# A nanobody against a stress-response A/B barrel protein

The target, a bacterial stress-response A/B barrel domain-containing protein: MVRIKLILPAPKEIPMIKHIVMFKLKDKNKENIEKVVEALKTLEGNIDVLRSTEIGVNFTESERSYDIVLITEFDNRDALNVYGPHPKHVPVVETVRSLCSVSVVVDYET

The starting nanobody: QVQLQESGGGLVQAGGSLRLSCAASGRTFSEYTMAWFRQTPGKEREFVAAISWSGGFTLYADSVKGRLTISRGNAKNTVSLQMNVLKPDDTAVYYCAAALNDFDGADFYWGQGTQVTVSS

The two are predicted to dock like this:
């Protein structure tokens, strides 16, 4: 058998960039999880280079587990590059930094 | 790491033009998203414009679209802001900024700022 991607949707006509960030909260509780999720939701539909967003809350407790995931998609690396300083993105990073102890990222082409 | 020096500010009449320039020294200028911000006394810094490291994408605040143009010259380690049809509301200290990739692109190295004053 060739690869797991045979069960994926057909690829788009042009390559896309996935930017995936996982967060651990400084103080993990329902209120703080909600604050991070609500901040991340303000990205949706407000940044023209940001093609899609998905926000997940982890349900598995383990030493390897993170608490929240943000999955974003961009047309190319330049689009991801300008997303960083975007005025709708910067306040979200500030909120996440105040509530989260760790963030880790994986960027890849689809 | 990168050091930024703005120039080109000054006094101009409403409807006039100015060109701000930012010279970068130190490390690899071409690796940074470059931006301009501005600040009036008593307010937080306001985003003005950004340009991706390749120059392929530009981003503008709604208040400046069509009047201000950001550009970069990677061979000369410069970023510029062409400011046309200036309004008194454009009066501010303008800061050149380089986005830090190590902080999700939302933290910046800052220049010292250059004053732009638009008289009515």

Numbering is sequential along each chain, not by an antibody scheme. The binder's CDR2 sits against target D78, N81 and V82, CDR1 meets N81 and P85, and CDR3 reaches the helical stretch carrying V90, V93 and R97. All structures and binding effects here come from prediction, not from experiment.

## CDR3 and CDR2 along the helices

The first mutant is G to K at binder position 105, where glycine grazes target G84 and P85. My prediction is that binding stays about the same. K105 hydrogen-bonds to target R97 through its backbone, which needs no lysine side chain. The starting design remains the running best.

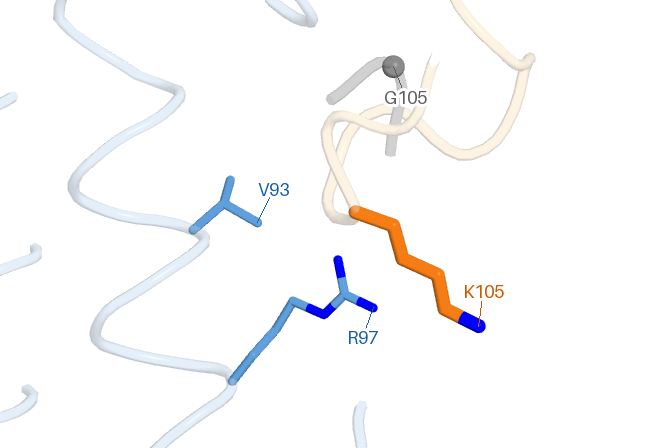
G105K near target V93 and R97, with the old binder laid onto the new pose, the old side chain gray, the new one orange and target residues blue. Dashes in these pictures mark polar contacts in a single prediction; the text follows the consensus of the predictions, so the two can differ.

Next is W to R at position 53, where tryptophan packs against target N81 and makes a backbone hydrogen bond to it. The modelled complex is much tighter, and this becomes the running best. R53 keeps the same contacts while neighbors lose some, so contacts do not explain the gain. A positive charge may suit the surroundings of target D78.

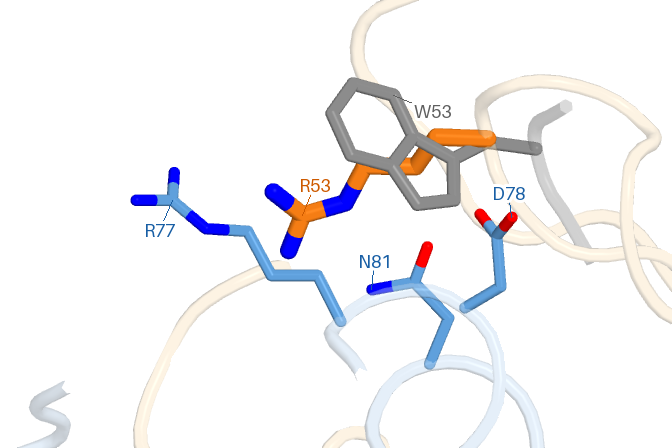
W53R with target R77, D78 and N81.

F to M at position 57 comes with D to F at 104. F57 lies against target V49, D78 and V82, and D104 against H89 and V93. The predicted interaction benefits greatly, and both are carried forward. M57 covers target D78, A79 and V82, while F104 settles on V96, R97, C100 and S103. Trading a carboxylate for a ring on this partly nonpolar patch plausibly helps, though neither substitution is isolated.

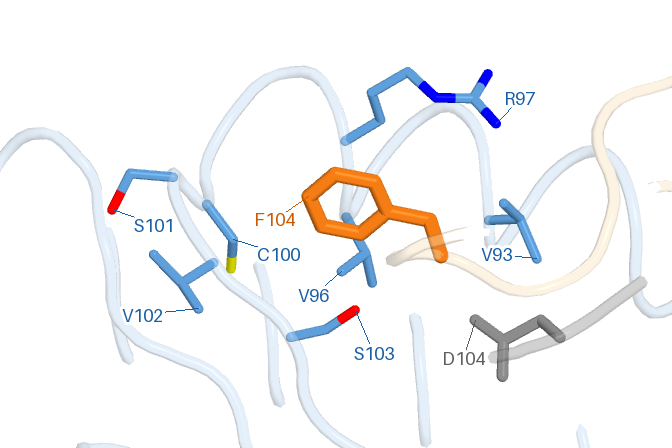
D104F, with the old binder laid onto the new pose, among target V93, V96, R97 and C100 to S103.

Here I to T at 51, L to D at 59, and F to L at both 104 and 108 are examined. I51 grazes target V82, L59 touches H86, F104 fills its new patch and F108 rests on P85. Predicted binding is greatly diminished, and the mutant is dropped. No reliable pose emerges, so the loss cannot be traced to one substitution.

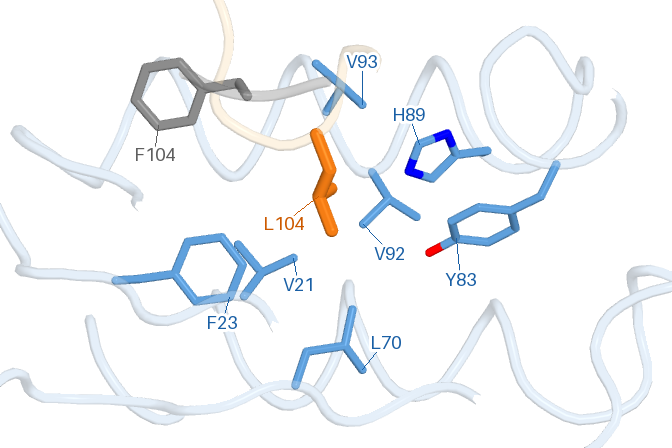
F104L with target V21, F23, L70, Y83, H89, V92 and V93.

The next mutant has T to S at 33, I to V at 51, L to R at 59 and A to T at 106. T33 holds target N81 and P85, I51 and L59 sit as before, and A106 touches V90 and V93. I predict much weaker binding, so the running best stands. R59 gains a salt bridge to target D48 but leaves H86, S33 loses P85, and T106 shifts to G84 and R97. The polar gains may not repay the lost packing.

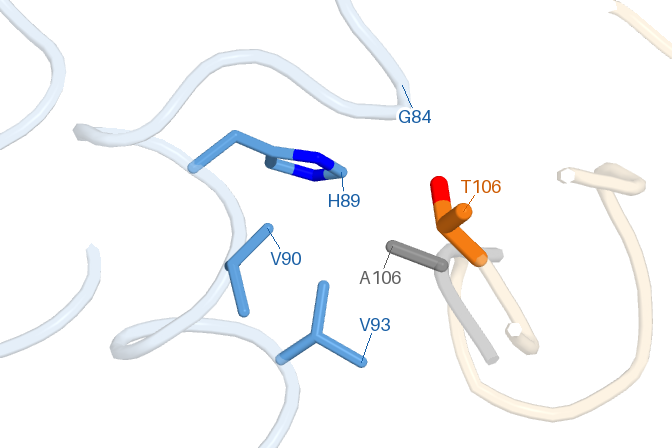
A106T with target G84, H89, V90 and V93.

## CDR2 around target D78 and N81

S54 hydrogen-bonds to target D78. When S to N at position 54 is introduced, the modelled complex is weaker, and serine stays. Asparagine also bonds to D78, so the contacts offer no explanation; the larger amide may fit less comfortably.

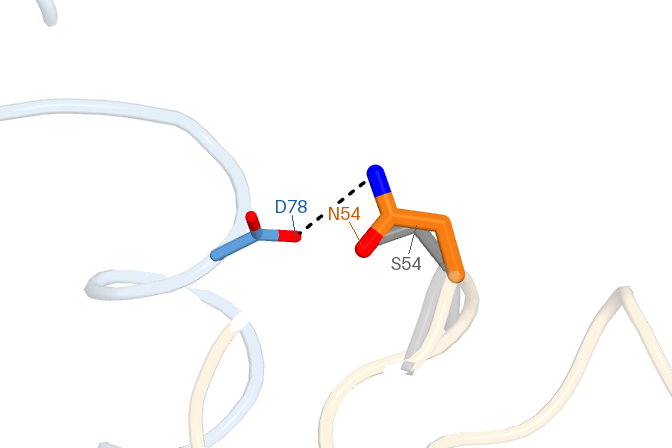
S54N with target D78.

R to Y at 53 is paired with F to D at 103. The old residues make backbone hydrogen bonds to target N81 and S103, respectively. The predicted interaction suffers, and neither is kept. Both bonds survive, but binder D107 loses its salt bridge to target R97. Tyrosine, like tryptophan, may suit position 53 less than arginine, although the added aspartate could also be responsible.

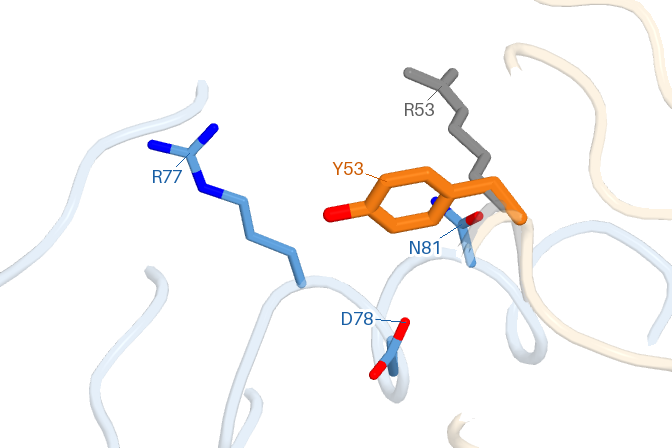
R53Y with target R77, D78 and N81.

## CDR3 from target G84 to the strand

Here A to V at 99, D to G at 102, F to A at 103 and A to P at 106 are examined. A99 has no steady contact, D102 grazes target R97, F103 bonds to S103, and A106 touches V90 and V93. Predicted binding is enhanced, giving a new running best. V99 reaches target P85, P106 meets G84, H89 and V93, and F104 extends to S101. G102 and A103 hardly engage the target. Added packing and a proline-stiffened loop may both contribute.

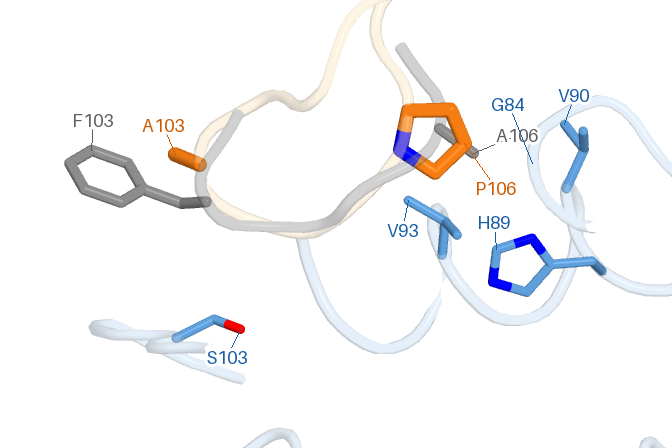
A106P and F103A with target G84, H89, V90, V93 and S103.

V to A at 99 comes with G to V at 105. V99 rests on target P85, and G105 now grazes V93. My prediction is much weaker binding, and both are discarded. V105 packs against target V93, but A99 loses P85 and F104 lets go of C100, S101 and V102. Either substitution could be unseating the loop.

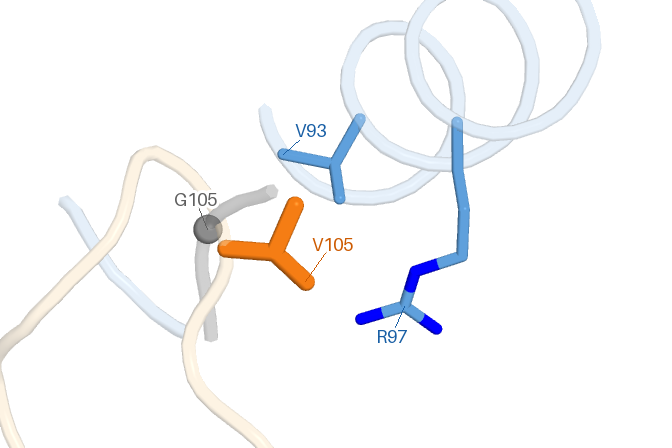
G105V with target V93 and R97.

## The patches at target V82 and V96

The next mutant combines T to N at 33, G to Y at 56, M to N at 57 and F to T at 104. T33 touches target N81 and P85, G56 grazes D78, M57 covers D78, A79 and V82, and F104 spans V96, R97 and C100 to S103. The modelled complex is far weaker, so the running best holds. The pose is too uncertain to read, but making both nonpolar contacts polar is a plausible cause.

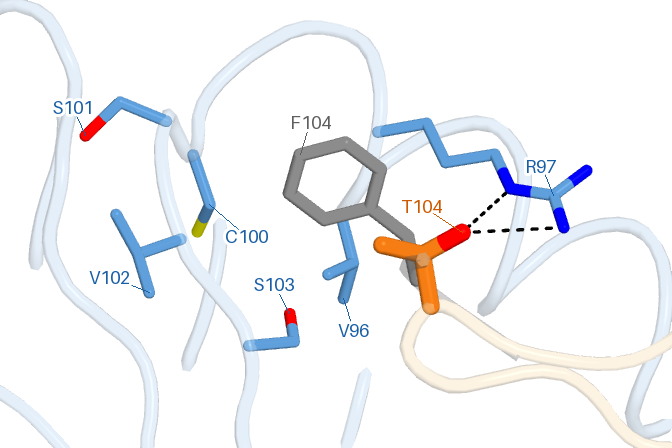
F104T with target V96, R97 and C100 to S103.

F to L at position 104 now comes alone, replacing the ring on that same patch. The predicted interaction is essentially unaffected, and phenylalanine stays. Leucine covers the same residues, and the loop adds backbone hydrogen bonds to target R97 and S103. Nonpolar bulk apparently matters more than aromaticity, so the earlier mutant containing L104 probably suffered from its other substitutions.

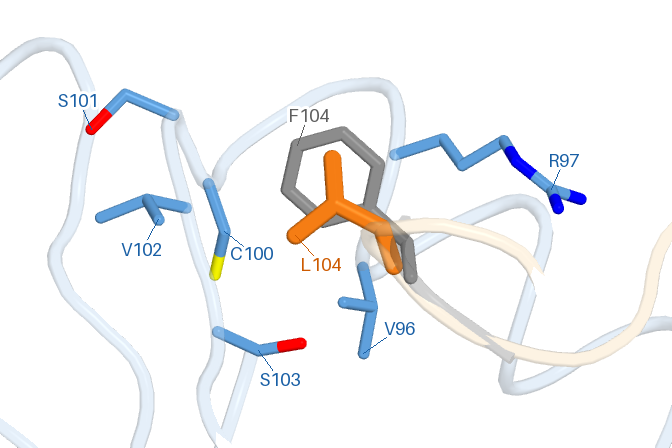
F104L with target V96, R97 and C100 to S103.

Here S to F at 52 and M to D at 57 are examined. S52 hydrogen-bonds to target D78 and touches N81, while M57 covers D78, A79 and V82. Predicted binding is sharply diminished, and the pair is dropped. There is no dependable pose, but phenylalanine cannot replace the hydroxyl's bond, and aspartate may be repelled by D78.

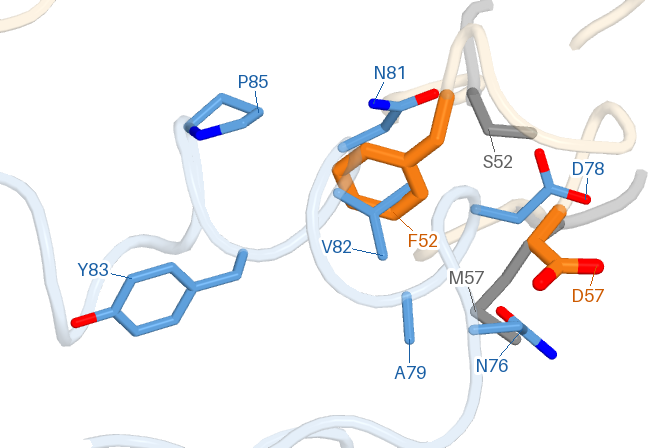
S52F and M57D, laid onto the earlier design's pose, with target N76, D78, A79, N81, V82, Y83 and P85.

T to L at 33 comes with I to T at 51, A to I at 103 and G to S at 105. T33 touches target N81 and P85, and the others graze V82, S103 and V93, respectively. I predict much weaker binding, leaving the running best unchanged. L33 adds target V82, but T51 and I103 make no steady contact, F104 loses V96, and P106 loses G84 and H89. CDR3 seems less well seated.

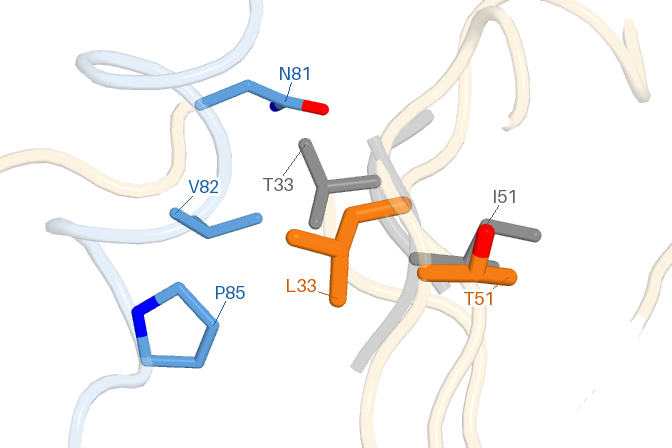
T33L and I51T with target N81, V82 and P85.

## CDR3 beside target R97

The next mutant has F to S at 104, G to F at 105, D to Q at 107 and F to Y at 108. F104 fills its patch, G105 grazes target V93, D107 forms a salt bridge with R97, and F108 touches P85 and V90. The modelled complex is weaker, and the mutant is set aside. F105 takes over the patch from position 104, and Y108 bonds to the backbone of target G84. The salt bridge disappears, however, and V99 and P106 lose packing, perhaps the price of shifting the loop.

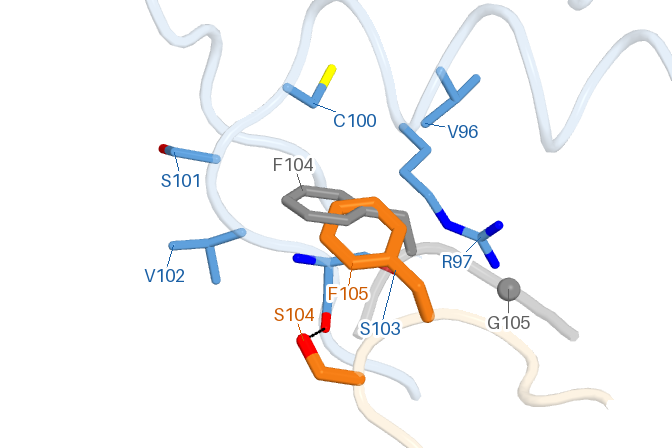
F104S and G105F, with the old binder laid onto the new pose, beside target V96, R97 and C100 to S103.

L to R at 59 is paired with P to R at 106. L59 touches target H86, and P106 meets G84, H89 and V93. The predicted interaction suffers badly, and neither is kept. R59 again trades target H86 for V82 and a salt bridge to D48. R106 reaches V90 and the R97 side of the site but loses H89, and F104 loses V96. The bridge again seems unable to offset disturbed packing.

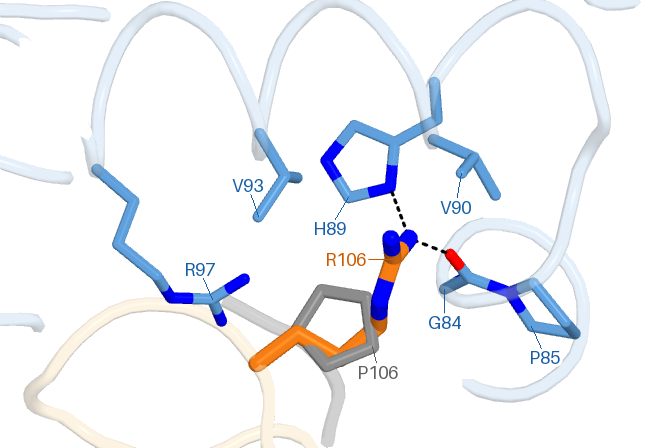
P106R with target G84, P85, H89, V90, V93 and R97.

## The loops facing target N81

Here S to Q at 52 and G to R at 56 are examined. S52 bonds to target D78 and touches N81, and G56 grazes D78. Predicted binding is greatly diminished, so both are discarded. No trustworthy pose remains. As with F52, the larger side chains may crowd this turn.

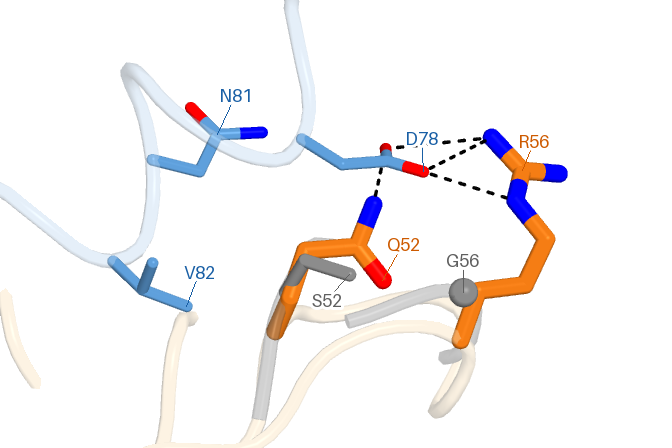
S52Q and G56R with target D78, N81 and V82.

T to D at 33 comes with D to N at 107. T33 touches target N81 and P85, and D107 pairs with R97. My prediction is little change in binding, and the running best stays. N107 hydrogen-bonds to target R97, suggesting that a neutral partner can serve. D33 keeps only N81, which S52 and R53 release; the contacts do not show why this costs so little.

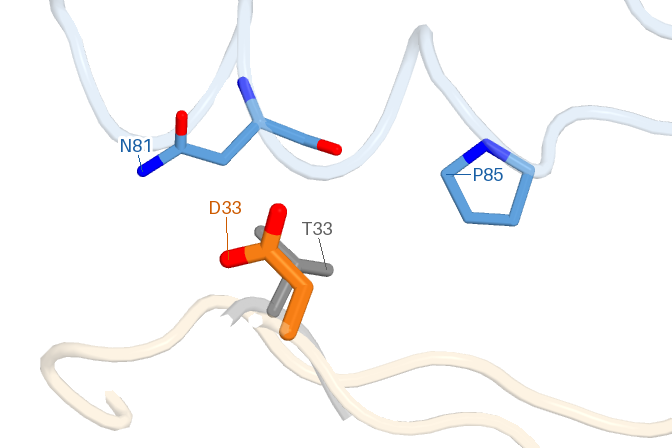
T33D with target N81 and P85.

## What the target favors

The best design overall carries W53R, F57M, A99V, D102G, F103A, D104F and A106P, and is predicted to bind far better than the start, with a confidently modelled interface: QVQLQESGGGLVQAGGSLRLSCAASGRTFSEYTMAWFRQTPGKEREFVAAISRSGGMTLYADSVKGRLTISRGNAKNTVSLQMNVLKPDDTAVYYCAAVLNGAFGPDFYWGQGTQVTVSS

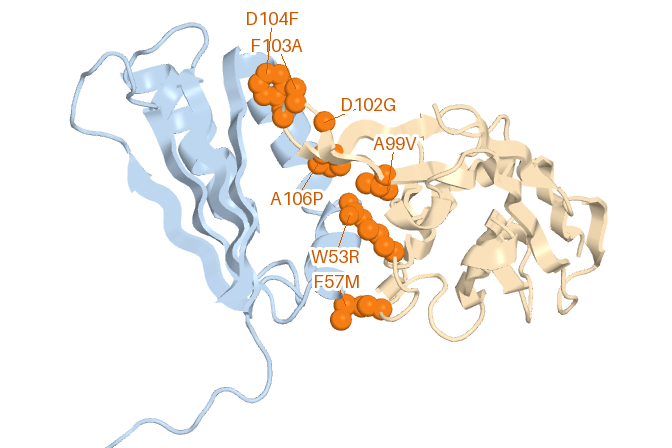
The final complex, with the target pale blue, the binder pale orange and side chains that differ from the start as orange spheres.

The predictions favor a large nonpolar side chain, phenylalanine or leucine, at binder position 104, lying on target V96, R97 and C100 to S103. Binder V99, P106 and F108 extend the packing across target G84, P85, H89, V90 and V93, though their individual contributions are unresolved. Target R97 appears to accept aspartate or asparagine at binder position 107.

In CDR2, the predictions favor serines at 52 and 54 bonding to target D78, arginine at 53 beside N81, methionine at 57 over A79 and V82, and leucine at 59 against H86. Asparagine at 54 is disfavored on its own. On the evidence of combined substitutions only, they also argue against bulk at 52 or 56, polar residues at 57, charges at 59, and CDR3 changes that loosen the packing around positions 104 and 106.